Researcher: The target is a DUF3991 domain-containing protein from Lachnospiraceae, possibly just one domain of it.

Target sequence: MRRQRFSREQIAEADQRDILGVARELNLKLEKRKNTYKVPGYGGLYITPMKNAFHCFSADMSRENNCGGGPIQLVMFIHQCTFIESVSYLLGIKGLDTYKREPVEEKEIEFSLPERSDSFRNIYAYLIKTRKIDRWVVDQFIKEKMLYENKYHSCVFVGYDYDGNPRHAAIRGTMTSKAFKGETRGSDKRFAFHRSGENKMLHVYESPIDMMSYLTLYPDAIKDHHVALCCLADTSLQEYVKHYDIQRIFLHLDNDEWGRNQTEKLKDFYGKTYDIWDESPFDGYKDFNEQLAGRKG

Starting design, an 84-residue minibinder: MSEEERRRRRRRRLSSVYELFRAILRARRRRGSRSPVSERIERLLRRFRYASVSDSDAAVEEFLRELRRLAPDLPELFEAFERQ

Predicted structure:
């Protein structure tokens, strides 16, 4: 049988098909986002109509080399067919003989707080003896149900949404020889560890331990607003300023390359609206916990 | 001058005063001093943080005069500040 070949003009015609229309012909479910459509069940398949293109970022699907492209490649990806078979389909010459990849049901990750210990003994020892945080600071956060010890004797720093529901939990292991940092599955980064205050001053930290260290060094700040980023982005800060009347922002980020670069980004972004002041740790300290420990000897 | 321009100028002035406080405290820490004077400068800075939100320009100048009194040994930092 003679092999089908297509001219440049025929390939261009196939490639110019509207990718959303093609996705609908392939019976793909489309969930609208701002500038894209998500195709659920393919682990990160997104269609960008403005570019007439798609990308798939799933580890399971992307082991086929970060699949992406135009309408021709979308048909090839979904039906696992050849270039010639895809073009033939898009031109209306021939149907598809291959089976569609079946979507995999994506489960939403539901958030729940880690199980509590009966005791606070290990987190008190860690936070006070190892991290040098004052007891009144630890007591304040425990009293407000923002800090507890889980079954594995780790610190749990709880972030609440603005209706009072727990939505984020940062985890810190209490073993001095083994640093552990993480967050509970399903945590929403908008609601990372934060505490409201009585005025228009907001303090921004990388972590809850930085926040508690700062409060030990400067107790008067307890009446101000506080938010921890708990990640590389400023998602929690963006959310916080929507809910409170803030005039001045103090940045307490680390003295490493990321912290200094992020400080400049935040000054540029927030400086049009807020008094934004850099209060990094003093020279020679990476973070406020190092500064606190250096003061206490 | 518009109200917006006036507010923007004040914010820059306050930021410059804040940076002066920070520069003085850094310089004193480099000397290894944990003196009562450094503690007084820190207390003055904490007062400045809160007072500068609502206080007049005259109040800001009072903070600067007190800071000069507490750190007479660092005139180069004040000279750099005044050149701004």
């Amino acid at each position: 049988m003679r092999r089908q070949r297509f001219s440049r003009e025929q390939i261009a015609e196939a490639d110019q098909r509207d990718i959303l229309g093609v996705a609908r012909e392939l019976n793909l479910k489309l969930e609208k986002r701002k500038n894209t459509y998500k195709v659920p069940g393919y682990g990160g398949l997104y269609i960008t109509p403005m570019k007439n293109a798609f990308h798939c970022f799933s580890a399971d699907m992307s082991r086929e080399n970060n699949c992406g492209g135009g309408p021709i490649q979308l048909v090839m990806f979904i039906h696992q067919c050849t270039f010639i078979e895809s073009v033939s389909y898009l031109l209306g010459i021939k149907g598809l003989d291959t089976y569609k990849r079946e979507p995999v049901e994506e489960k939403e990750i539901e958030f729940s707080l880690p199980e509590r210990s009966d005791s606070f003994r290990n987190i008190y020892a860690y936070l006070i003896k190892t991290r040098k945080i004052d007891r009144w600071v630890v007591d304040q956060f425990i009293k407000e149900k923002m800090l507890y010890e889980n079954k594995y004797h780790s610190c749990v720093f709880v972030g609440y949404d603005y209706d009072g529901n727990p939505r984020h939990a940062a985890i810190r292991g209490t073993m001095t020889s083994k640093a552990f940092k993480g967050e509970t599955r399903g945590s929403d980064k908008r609601f990372a560890f934060h505490r409201s205050g009585e005025n228009k001053m907001l303090h921004v930290y990388e972590s809850p331990i930085d926040m508690m260290s700062y409060l030990t060094l400067y107790p008067d700040a307890i009446k101000d607003h506080h938010v921890a980023l708990c990640c590389l982005a400023d998602t929690s800060l963006q959310e916080y300023v929507k809910h409170y009347d803030i005039q001045r922002i103090f940045l307490h980020l680390d003295n490493d390359e990321w912290g200094r670069n992020q400080t400049e980004k935040l000054k540029d972004f927030y400086g049009k609206t807020y008094d934004i002041w850099d209060e990094s740790p003093f020279d020679g300290y990476k973070d406020f916990n190092e500064q606190l420990a250096g003061r206490k000897g | 001058m518009s109200e917006e321009e006036r507010r923007r100028r004040r914010r820059r002035r306050l930021s410059s005063v804040y940076e002066l406080f920070r520069a003085i405290l850094r310089a004193r820490r480099r000397r290894g001093s944990r003196s009562p004077v450094s503690e007084r400068i820190e207390r003055l800075l904490r007062r400045f943080r809160y007072a500068s939100v609502s206080d007049s320009d005259a109040a800001v100048e009072e903070f600067l005069r007190e800071l000069r009194r507490l750190a007479p040994d660092l005139p180069e930092l004040f000279e750099a500040f005044e050149r701004q």

How does it sit?

Modeller: All structures and outcomes here are computed, with effects on binding estimated from modelled interfaces rather than measured. The binder's first helix lies along a target strand and loop, placing Arg11 at Asp275, Tyr18 at Trp277, Arg22, Leu25 and Arg29 around Phe282, and Arg30 at Asp283. From its second helix, Arg46 pairs with target Asp220, Phe48 meets Trp277, Arg49 pairs with Glu279, and Tyr50 rests against Met201, Lys223 and Asp224. The best design so far serves as the template for each mutant.

Researcher: What happens with Arg26→Glu in the first helix and Glu42→Leu in the second?

Modeller: Predicted affinity decreases sharply. Arg26 only skims the target loop, whereas Glu26 presses against Phe282 and Asp283, hydrogen-bonding to the latter's backbone but bringing two negative charges together. Position 42 still grazes target Tyr218, and binder Arg11 loses its salt bridge. Repulsion may contribute, though neither swap is isolated.

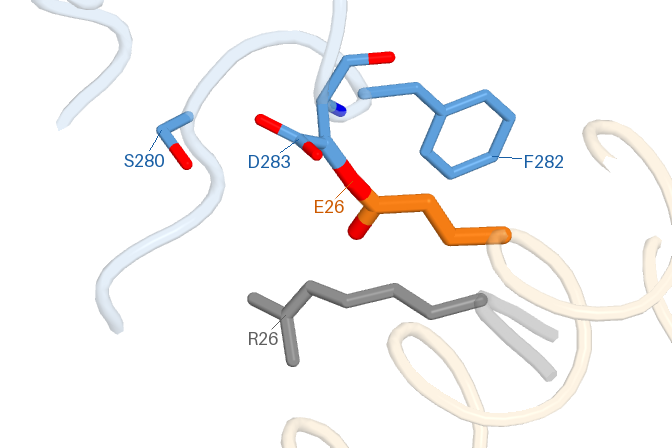
Arg26→Glu beside target Ser280, Phe282 and Asp283, with the old side chain gray, the new one orange and target residues blue. The close-ups each come from a single predicted structure, whose polar contacts are dashed; the text counts only contacts that most of the models share.

Researcher: And Arg11→Trp, Arg29→Lys, Arg49→Trp and Ser52→Arg together?

Modeller: There is a large decrease in predicted affinity, and none of the new side chains can be placed reliably. The originals supply salt bridges to target Asp275 and Glu279 and hydrogen bonds to Tyr285, Tyr214 and Arg248. Tryptophan cannot replace a charge pairing, but the blame cannot be divided here.

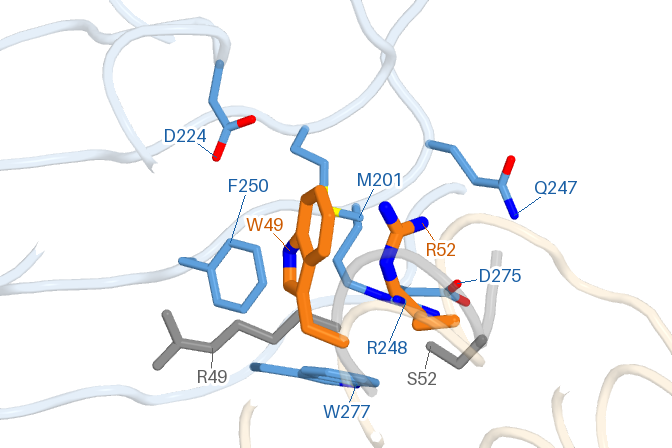
Arg49→Trp and Ser52→Arg laid onto the template's pose, near target Arg248, Phe250 and Trp277.

Researcher: What about Glu42→Asn alone?

Modeller: Predicted affinity decreases. The faint touch on target Tyr218 disappears, while binder Arg26 gains a salt bridge to Asp283. These contacts do not explain the drop.

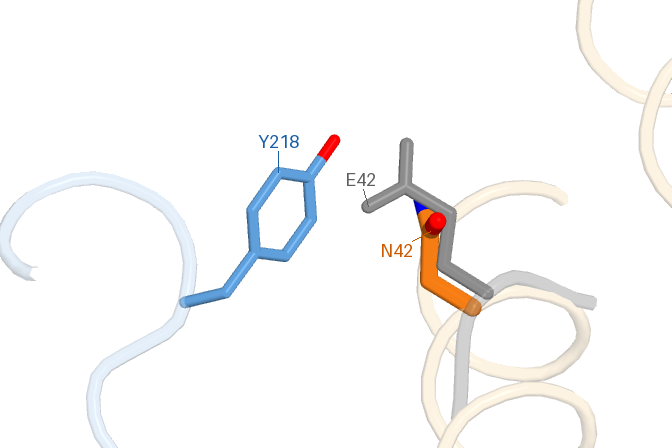
Glu42→Asn near target Tyr218.

Researcher: How do Ser15→Phe and Tyr18→Met fare in the first helix?

Modeller: They decrease predicted affinity steeply, leaving the binder's placement uncertain. In the template, Ser15 brushes target Trp277 and Tyr18 leans on it. Added bulk at 15 or the missing ring at 18 could be responsible.

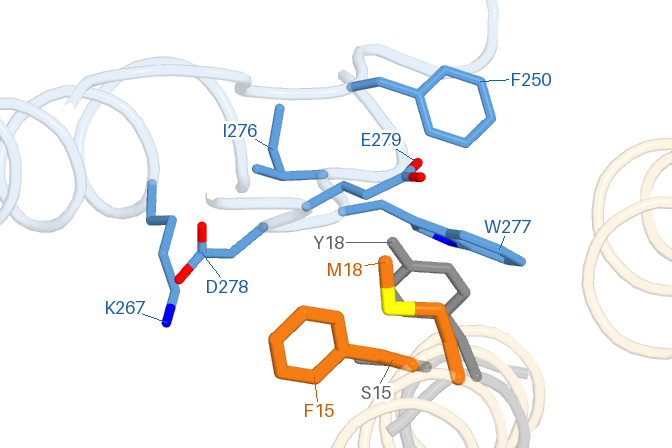
Ser15→Phe and Tyr18→Met around target Trp277, Asp278 and Glu279.

Researcher: And Tyr18→Phe?

Modeller: Predicted affinity increases, and this mutant becomes the template. Phe18 keeps the contact with target Trp277 and adds one with Glu279. Only the hydroxyl is removed, so this spot seems to suit a ring without a polar tip, which can be costly to bury.

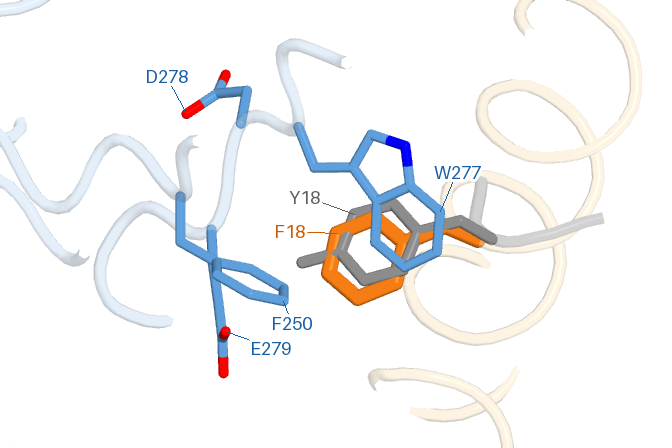
Tyr18→Phe among target Phe250, Trp277 and Glu279.

Researcher: One turn along that helix, what does Arg22→Asn do?

Modeller: It brings a large decrease in predicted affinity. Arg22 lies against target Glu279 and Phe282 and hydrogen-bonds to the Ser280 backbone. Asn22, probably too short, holds no lasting contact. Binder Arg26 picks up a bond to Ser280, evidently without compensating.

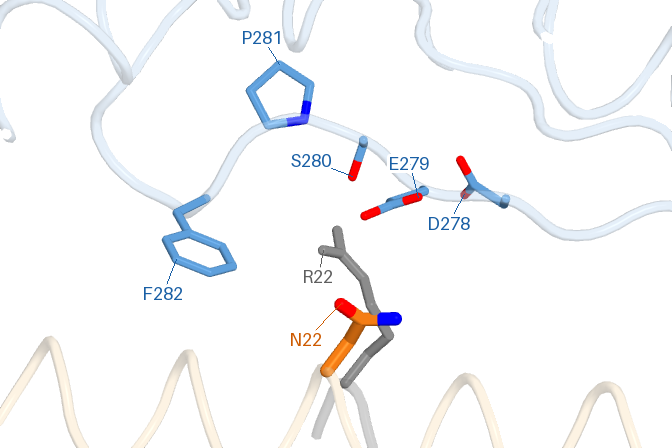
Arg22→Asn facing target Glu279, Ser280 and Phe282.

Researcher: And Arg22→Lys?

Modeller: Predicted affinity decreases, though less severely. Lys22 trades arginine's contacts for a hydrogen bond to the target's Asp278 backbone, and binder Leu25 and Arg26 come off Phe282. Positive charge alone appears insufficient: arginine's reach and flat guanidinium group probably help seat the helix on this loop.

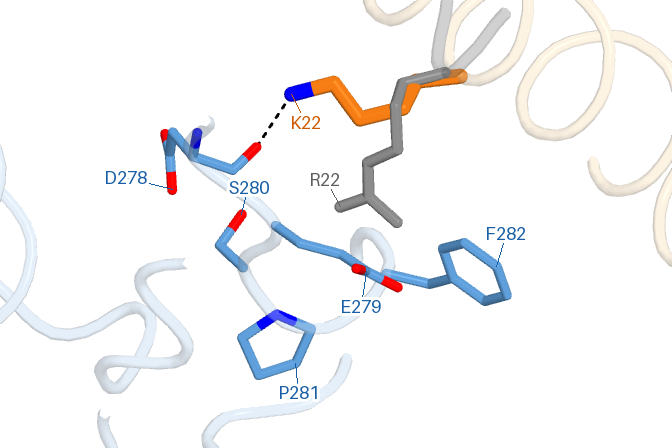
Arg22→Lys beside target Asp278, Ser280 and Phe282.

Researcher: What about Arg49→Trp by itself, in the second helix?

Modeller: The decrease in predicted affinity is large, with no dependable placement for the tryptophan. Arg49 rests on target Phe250 and pairs with Glu279, while its backbone bonds to Arg248. A rigid, neutral ring presumably cannot combine that packing with charge pairing. This swap could have been enough to sink the earlier mutant containing it.

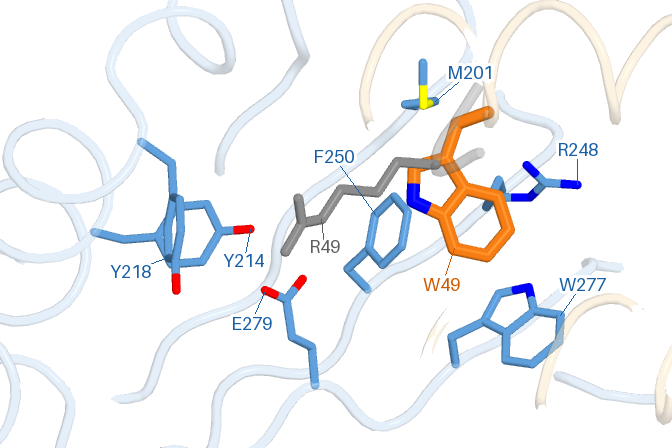
Arg49→Trp among target Tyr214, Arg248, Phe250 and Glu279.

Researcher: Suppose Arg22→Lys is combined with Tyr50→Ser.

Modeller: Predicted affinity decreases heavily. Lys22 again bonds to the target's Asp278 backbone. Tyr50 covers Met201 and hydrogen-bonds to Asp224, whereas Ser50 merely grazes Met201. Backbone bonds from binder residues 49 and 51 to Arg248 also vanish, as does Arg11's salt bridge. Since Lys22 alone costs less, the tyrosine probably matters.

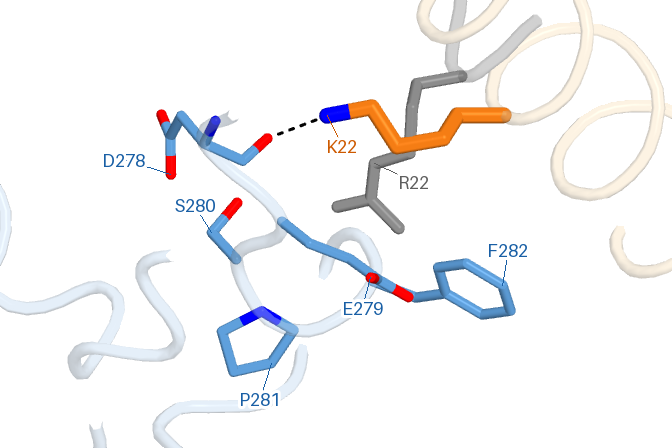
Arg22→Lys along the target loop from Asp278 to Phe282.

Researcher: What of Arg26→Gln with Ala51→Met, just past the second helix?

Modeller: Predicted affinity increases, and both swaps enter the template. Gln26 lies against target Phe282 as arginine does, and Met51 keeps alanine's backbone bond to Arg248. The contacts reveal neither the reason for the gain nor which swap supplies it.

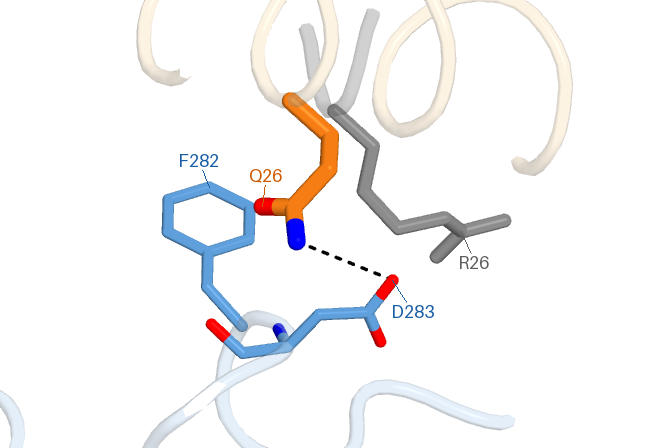
Arg26→Gln next to target Phe282 and Asp283.

Researcher: How does Ser15→Arg do?

Modeller: It decreases predicted affinity substantially. Arg15 keeps serine's contact with target Trp277 and forms a salt bridge to Asp275, and binder Leu14 also reaches Trp277. But Arg11 loses its own bridge to Asp275, so one pairing replaces another. The size of the drop remains unexplained.

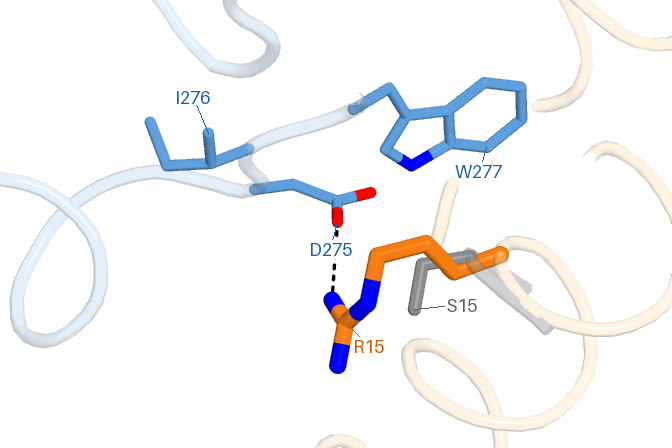
Ser15→Arg by target Asp275 and Trp277.

Researcher: And Arg43→Ala with Val53→Leu?

Modeller: Predicted affinity is essentially unchanged, so the template stays. Position 43, in the second helix, has no stable target contact with either residue, and loop position 53 only skirts Gln247 and Asp275. Both look peripheral.

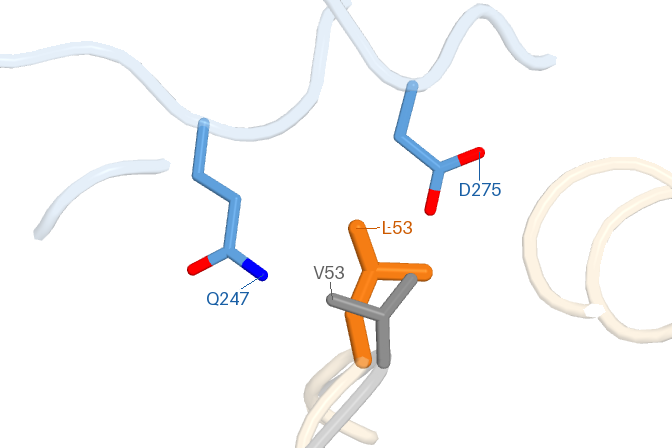
Val53→Leu near target Gln247 and Asp275.

Researcher: What happens with Ser15→Arg, Glu19→Gln, Arg46→Gly and Leu77→Tyr?

Modeller: Together they increase predicted affinity, and all four are carried forward. Arg15 again takes over target Asp275 from Arg11. Gln19 hydrogen-bonds to the Asp278 backbone, where Glu19 has no steady contact. Gly46 gives up the salt bridge to Asp220, and position 77, in the fourth helix, stays off the target. Arg15 alone fares badly, so its companions make the difference. Removing a negative charge beside this acidic stretch is a plausible reason, but Gln19 is not isolated.

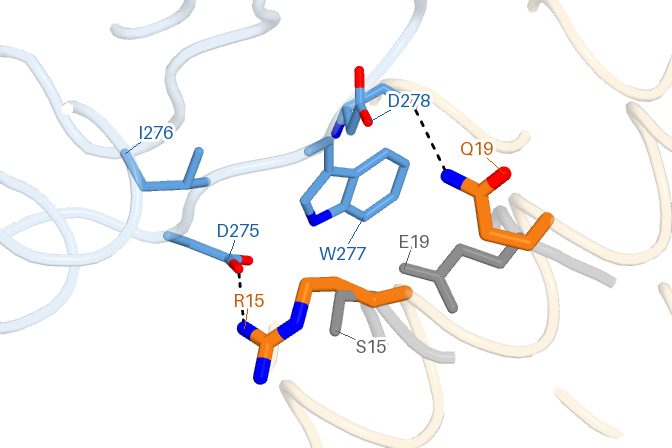
Ser15→Arg and Glu19→Gln along target Asp275, Trp277 and Asp278.

Researcher: And Arg15→His, Gln26→Leu, Arg29→Gly and Arg34→Asp?

Modeller: Predicted affinity decreases. His15 stays on target Trp277 but lacks the bridge to Asp275. Leu26 touches Phe282 and Asp283 without the hydrogen bond that Gln26 makes to the Asp283 backbone in this template. Gly29 abandons arginine's contacts with Phe282, Asp283 and Tyr285, and Asp34, in a loop, loses touch with Arg295. Any of these losses could contribute.

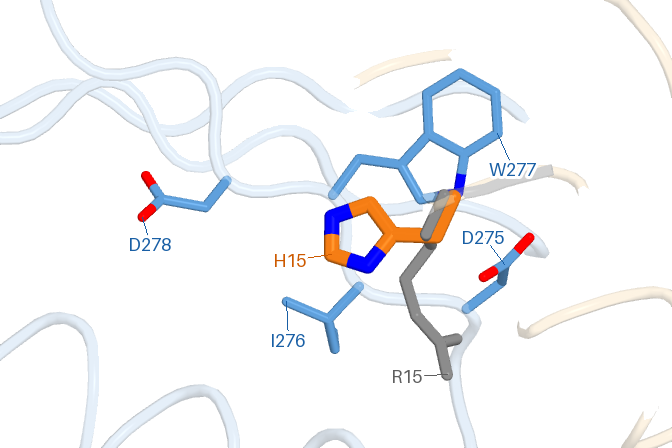
Arg15→His beside target Asp275 and Trp277.

Researcher: What about Arg15→Ala, Phe18→Leu, Arg30→Glu and Tyr50→Glu?

Modeller: A large decrease in predicted affinity follows, and the binder shifts. Ala15 and Glu30 forfeit the salt bridges to target Asp275 and Asp283. Leu18 keeps Trp277 but loses Glu279. Glu50 stays on Met201 and pairs with Lys223, yet drops the bond to Asp224. Making the binder more negative against these aspartates probably hurts, although no single swap can be blamed.

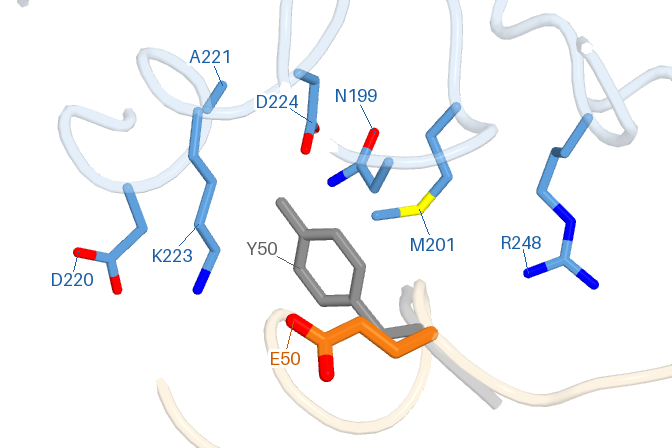
Tyr50→Glu among target Met201, Lys223 and Asp224.

Researcher: Which design is best overall?

Modeller: The one carrying Ser15→Arg, Tyr18→Phe, Glu19→Gln, Arg26→Gln, Arg46→Gly, Ala51→Met and Leu77→Tyr. Its predicted affinity is far above the starting design's, and its interface is modelled with confidence.

Final sequence: MSEEERRRRRRRRLRSVFQLFRAILQARRRRGSRSPVSERIERLLGRFRYMSVSDSDAAVEEFLRELRRLAPDLPEYFEAFERQ

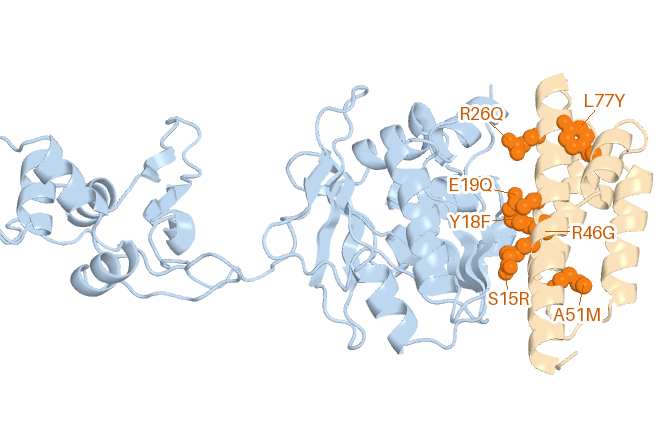
The final complex, with the target pale blue, the binder pale orange and side chains that differ from the start as orange spheres.

Researcher: So what does this target want from a binder?

Modeller: The predictions favor a helix that matches the acidic and aromatic stretch from target Asp275 to Tyr285. The clearest preferences on the binder are phenylalanine at 18, against Trp277, and arginine at 22 and 49, where it combines packing with polar bonds around Glu279. Tyrosine at 50 appears to anchor the patch at Met201 and Asp224.

With support only from combined swaps, they also favor glutamine at 19 and 26 and keeping arginine at 29 and 30. Arginine at 15 helps, if at all, only in company, while 43 and 53 seem tolerant. They disfavor shortening 22 or 50, tryptophan at 49, asparagine at 42 and, more tentatively, acidic residues facing the target's aspartates. A new salt bridge does not guarantee a predicted gain, especially when it displaces an existing one.